# A minibinder against an Aspergillus jacalin-type lectin domain

A loop tryptophan, followed by an aspartate and a second tryptophan, distinguished the site studied on this jacalin-type lectin domain-containing protein from Aspergillus. All structures and binding effects described here were computed, and none was measured.

Target sequence: MSDPEPIPRPERDLVKNNRVGSRGGNPHEILGKRVVKLAAMKKRFLQNPVNYAITGIEITTDSTTEKYGDWNSGPESTETSQITFGEDERVTEFVIWAWDWVDSIQIKTSKQQWHFGGTGGAARKQDIGTGKLVGFDLSAGYRLDSLGSIFERP

Starting minibinder, 92 residues: MKTIDLKHPNARSITVTAELEDGEAIATAEIEKEDGKVLRARLRYEVLSKDGVQLDRIEVSSDDPELVKFQVSAYLRPFAPQIEALVKEVLQ

Folding the sequences together gives this model.
């Protein structure tokens, strides 16, 4: 008689989106009561035509701030940007473009819109649950290899 | 097994062959650069659902694999939708 399978814990409070991108880099998960800020760095990887990859992401929750990927700025060809979420602000659209790395991220909320990165990749619309962003699954190394959003479940 | 030839202005040829290997979809790319040197890579795809695939990783055999992966990606990224379509064909 074989042992019974462990009962999996229910994921009733969260919508965890599959990571968009490749499984390169090192995997990470960050989760809090809410995400307060998301910042990213892009670096030029192609000059003709000009294009960028997202190389680093910094995530601030209610309890912690973590940086992932490559945040070393060069004298040229890097840019940073951030979006900060109010306590009652809710995401209405979250789209990630990626192929073997994350090209760009688009976020629309009840109060603002933000789109940062390069061009290319395939679009993957995230399931936003209630619109309350609470974390991310990701992998990163020299670039942001994959990203998946975590939202509160309705 | 399905094969597609891709036209890139900075390559003599690009050939991508998709097949199933132990239930995984693999696209093998061979890129002949203008100088005659050849880049080879295996693109492993994950099935997300019946209607979707996602590139899991690029595998290369090289003394400098990160450089070769970057070069392969630079050549193939304009054709990512065509390669995805080819992969979907072998999954039926």
């Amino acid at each position: 008689m074989s042992d019974p399978e462990p009962i999996p814990r229910p994921e009733r409070d969260l919508v965890k989106n599959n990571r968009v991108g490749s499984r390169g880099g090192n995997p990470h998960e960050i989760l809090g009561k809410r995400v307060v800020k998301l910042a990213a760095m892009k670096k030029r990887f192609l000059q003709n035509p000009v294009n960028y990859a997202i190389t680093g992401i910094e995530i601030t929750t209610d309890s912690t701030t973590e940086k992932y990927g490559d945040w070393n700025s060069g004298p040229e060809s890097t840019e940073t940007s951030q979006i900060t979420f109010g306590e009652d602000e809710r995401v209405t659209e979250f789209v990630i473009w990626a192929w073997d790395w994350v090209d760009s991220i688009q976020i629309k909320t009840s109060k603002q819109q933000w789109h940062f990165g390069g061009t290319g990749g395939a679009a993957r619309k995230q399931d936003i649950g209630t619109g309350k962003l609470v974390g991310f699954d990701l992998s990163a190394g020299y670039r942001l290899d994959s990203l998946g959003s975590i939202f509160e479940r309705p | 097994m399905k094969t597609i030839d891709l036209k890139h202005p900075n390559a003599r040829s690009i050939t991508v062959t998709a097949e199933l290997e132990d239930g995984e979809a693999i696209a093998t790319a061979e890129i002949e650069k203008e100088d005659g040197k050849v880049l080879r890579a295996r693109l492993r795809y994950e099935v997300l659902s019946k209607d979707g695939v996602q590139l899991d990783r690029i595998e290369v055999s090289s003394d400098d694999p990160e450089l070769v992966k970057f070069q392969v990606s630079a050549y193939l990224r304009p054709f990512a939708p065509q390669i995805e379509a080819l992969v979907k064909e072998v999954l039926q």

Binder strands 4 and 5 and helices 1 and 2 faced that tryptophan, W99, and its surroundings. Each mutant was built from, and compared with, the current lead, meaning the best design so far.

## The strands and neighbouring helices

The first mutant, L55E/I83M, changed a strand 5 leucine lying against target W99 and D100 and a helix 2 isoleucine that grazed W99. It came out far behind the starting design in the prediction and could not be placed reliably on the target. A carboxylate beside D100 was probably unfavorable, although the two edits were not tested separately.

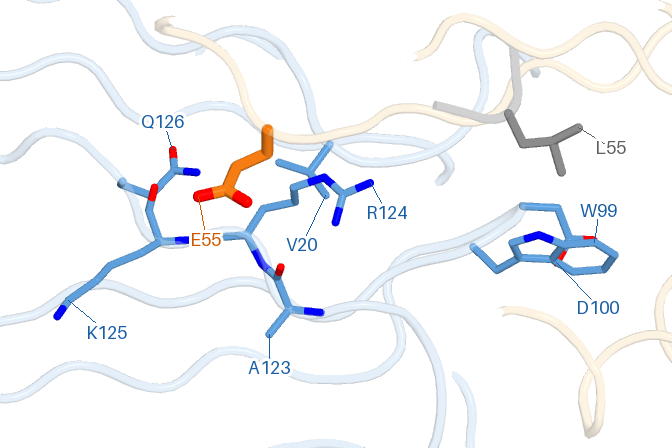
L55E overlaid on the earlier design's pose, with the old side chain gray, the new one orange and target residues, including W99 and D100, blue. The close-ups each come from a single predicted structure, whose polar contacts are dashed; the discussion ignores those that don't recur across predictions.

K33T/E46V replaced a strand 3 lysine with no lasting target contact and a strand 4 glutamate salt-bridged to target R23. The mutant finished about level and was not kept. Neither new residue engaged the target, while binder R57 approached the like-charged R23 and binder F70 met target R143. The E46 bridge appeared dispensable.

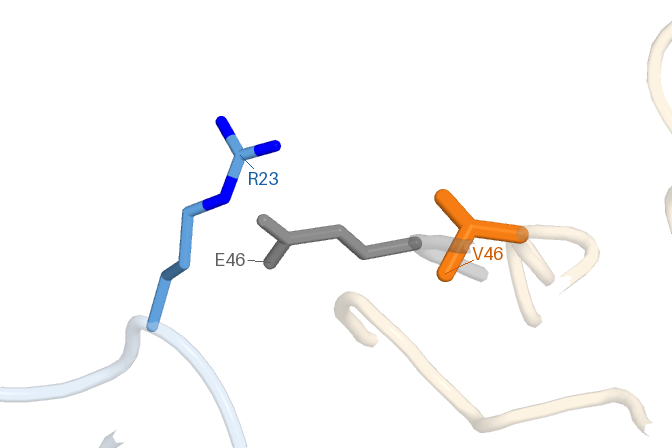
E46V beside target R23.

G52D/A74N altered positions in strand 5 and helix 1, neither in steady contact with the target. It came out ahead in the prediction and became the current lead. D52 formed a salt bridge with target R124, and N74 brushed target F45 and W101. Meanwhile, binder E84 lost its bridge to R124, Q54 its hydrogen bond to target G21, and F70 its contact with F45. The new charge pair was a plausible source of the gain, but neither edit was isolated.

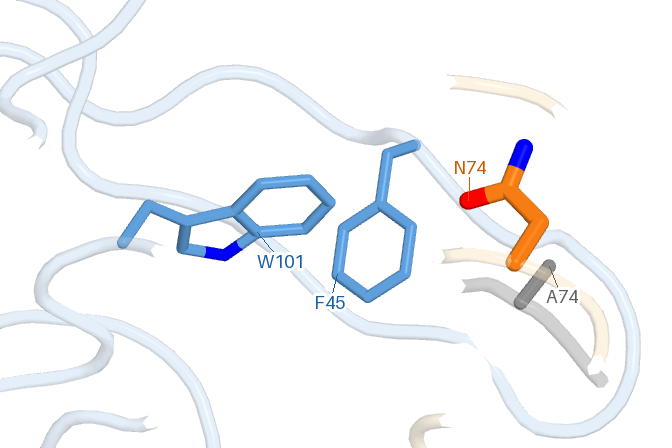
A74N with target F45 and W101.

## Strand 5 and the target loops

D56N removed the charge from a residue that met target R23 through packing, a salt bridge and a hydrogen bond between backbones. The prediction was essentially unchanged, so D56 stayed. Of those contacts, N56 retained only the backbone bond, and binder R57 gained a hydrogen bond to the R23 backbone. Main-chain pairing may have mattered more here than charge.

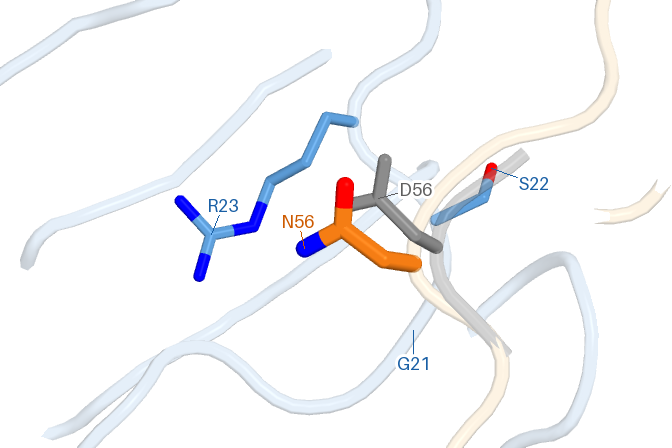
D56N alongside target G21, S22 and R23.

L55S shortened the leucine resting on target W99 and D100. This mutant fell far behind the current lead. Serine still touched W99 but no longer packed against D100, suggesting that a small polar group filled this space poorly.

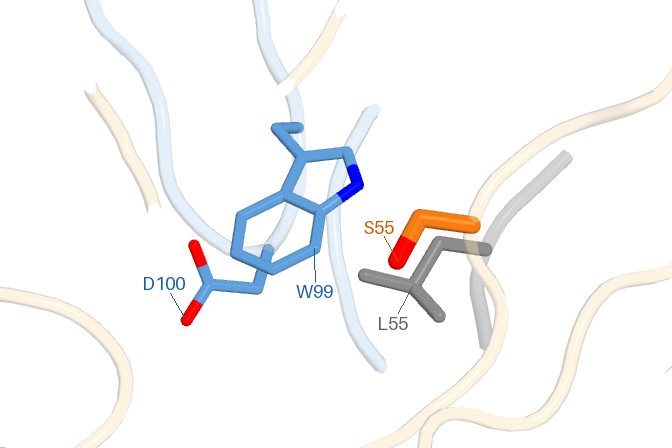
L55S with target W99 and D100.

Q54W/L76M replaced a glutamine hydrogen-bonded to the backbone of target R19 and a helix 1 leucine lying against target W99. The prediction placed it behind. M76 kept the W99 contact, while W54 lay against target V20, G21 and R124 and bonded to the G21 backbone. These additions may not have repaid the lost R19 bond, though the methionine could also have been responsible.

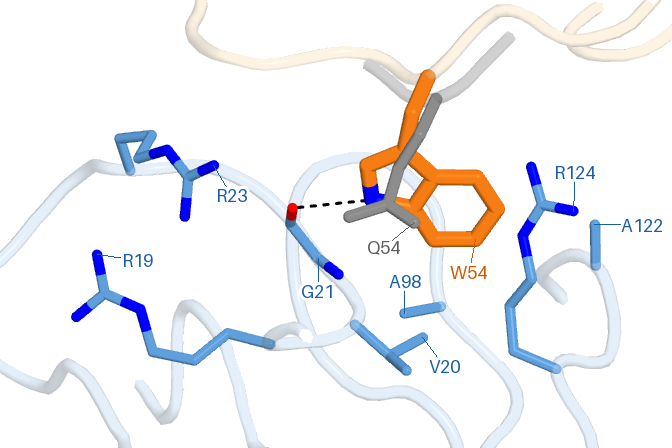
Q54W among target residues including R19, V20, G21 and R124.

Q54P changed the same R19-bonded glutamine alone. It too came out behind. Proline only skimmed target R124; elsewhere, binder N74 met target F45 and E84 regained R124, but I83 drew away from W99. Both replacements at position 54 had given up the R19 bond, consistent with a useful role for it, and proline may also have strained the strand.

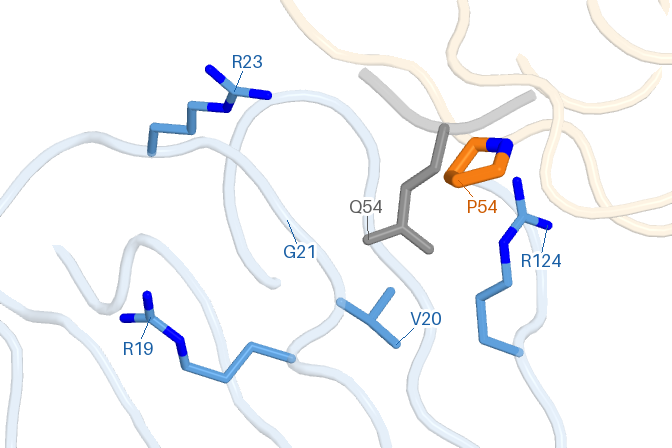
Q54P near target R19, G21 and R124.

L55F put an aromatic ring in place of the leucine contacting target W99 and D100. The mutant moved ahead in the prediction, and the edit was carried forward. F55 kept both partners, and binder I58, N74 and A80 gained packing against target W99, F45 and G121, respectively, although D56 eased off R23 and I83 off W99. The larger nonpolar side chain probably filled the space beside the tryptophan more completely.

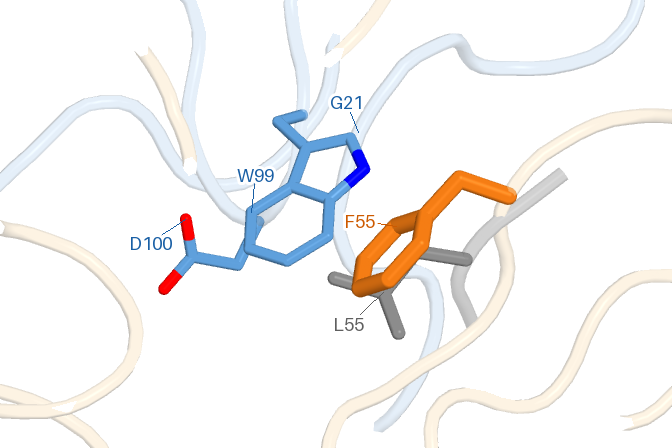
L55F with target G21, W99 and D100.

## Across the binder's sheet

L48S replaced a strand 4 leucine that made only glancing contact with target N18 and R124. It came out behind the current lead. Serine had no persistent target contact, and the bridge from binder D52 to R124 disappeared. The leucine may have helped to position that charge pair.

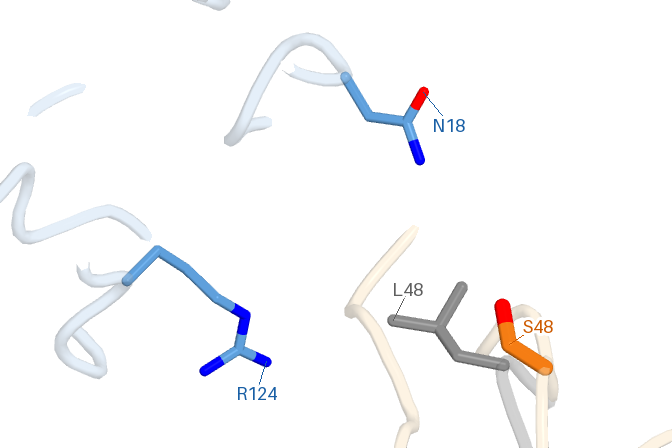
L48S near target N18 and R124.

I58T introduced a hydroxyl where a strand 5 isoleucine sat against target W99 and D100. The result was roughly a tie, and I58 was retained. Threonine lost both contacts, and binder N74, R77 and A80 also shed interactions. New packing of binder F55, F70 and P78 against target S22, Y142 and L46, respectively, may have compensated.

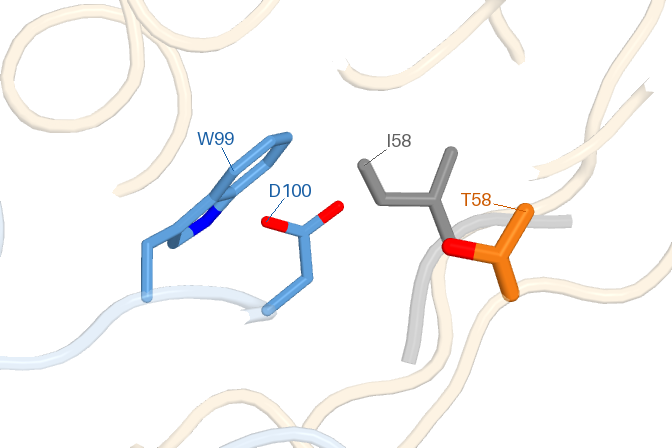
I58T with target W99 and D100.

F55Y added a hydroxyl to the ring lying against target W99 and D100. In the prediction, this mutant dropped far behind. Tyrosine kept both contacts, but binder I58 lost them, and N74 parted from target F45. The hydroxyl was probably crowded or costly to bury, in keeping with the poor showing of other polar residues here.

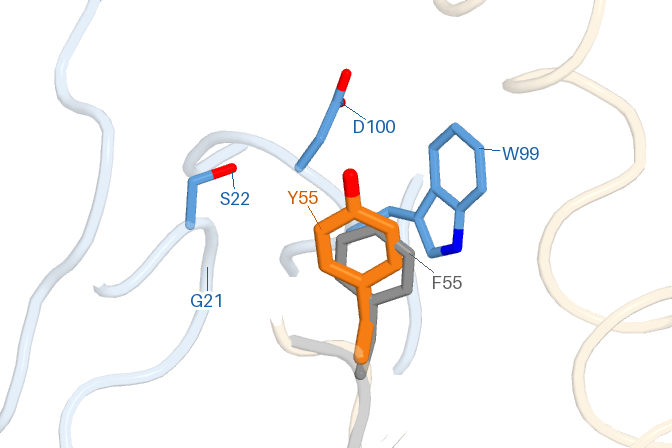
F55Y with target G21, S22, W99 and D100.

K33L made the strand 3 lysine, which had no regular partner on the target, hydrophobic. It came out level with the current lead and was not adopted. Leucine likewise stayed out of the interface, which presumably explained the result.

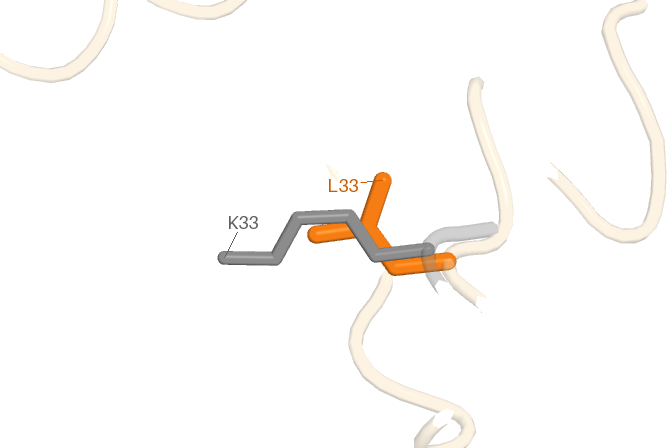
K33L, with no target residue close enough to be drawn.

## The helices and adjoining strand

F55L/E89K restored leucine at the position touching target W99 and D100 and reversed a helix 2 charge that had no stable target contact. The pair came out behind. L55 kept both partners and K89 found none, while binder A80 lost its contact with target G121. Given the earlier L55F result, removal of the ring was the likelier cause.

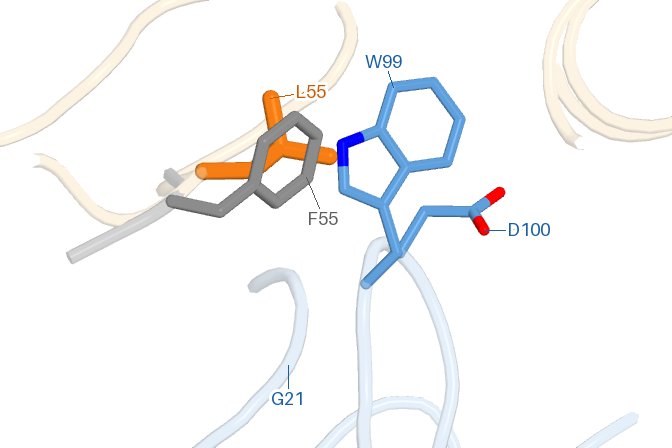
F55L beside target G21, W99 and D100.

S73A removed the hydroxyl from a helix 1 serine that hydrogen-bonded to target D100 and rested against W101. The prediction put it far behind. Alanine only grazed W99 and D100, and binder I58, F70 and N74 lost packing against target D100, R143 and F45, respectively. The serine's bond to the carboxylate probably helped to seat the helix on this loop.

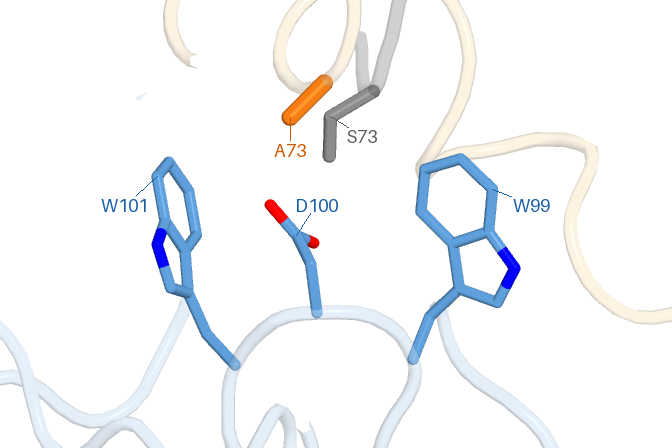
S73A with target W99, D100 and W101.

I83L shifted the branch point of a helix 2 side chain that scarcely reached target W99. It came out ahead in the prediction and became the current lead. L83 settled against W99, although binder F70 and N74 lost packing against target R143 and F45. Leucine's shape apparently suited the indole ring better.

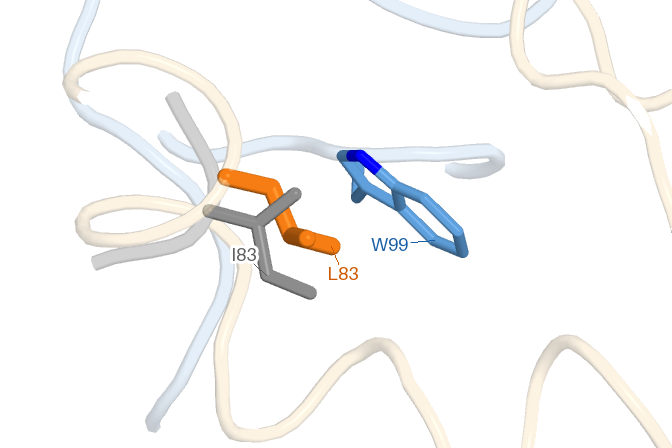
I83L beside target W99.

## The whole interface

The best design overall carried G52D/L55F/A74N/I83L. It came out far ahead of the starting design in the prediction, and its interface was modelled with confidence.

Final sequence: MKTIDLKHPNARSITVTAELEDGEAIATAEIEKEDGKVLRARLRYEVLSKDDVQFDRIEVSSDDPELVKFQVSNYLRPFAPQLEALVKEVLQ

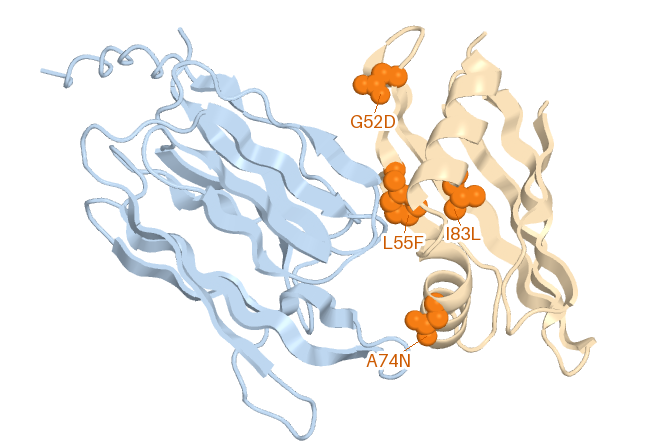
The final complex, with the target pale blue, the binder pale orange and side chains that differ from the start as orange spheres.

The predictions favored a nonpolar enclosure around target W99, formed by binder L43, F55, I58, L76, A80 and L83. Phenylalanine did best among the residues tried at 55, and leucine at 83. Polar contacts surrounded this core: binder S73 bonded to target D100, Q54 to the R19 backbone and Y45 to W99, while acidic D52 and E84 paired with R124. Binder R77, never edited, bridged target D100 and D103 and lay against F45, W99 and W101.

Binder positions 33, 46, 56 and 58 tolerated the replacements tried. The predictions disfavored polar or charged side chains at 55, even tyrosine, along with removal of the S73 hydroxyl, serine in place of L48, and replacements for Q54 that abandoned its bond to the R19 backbone.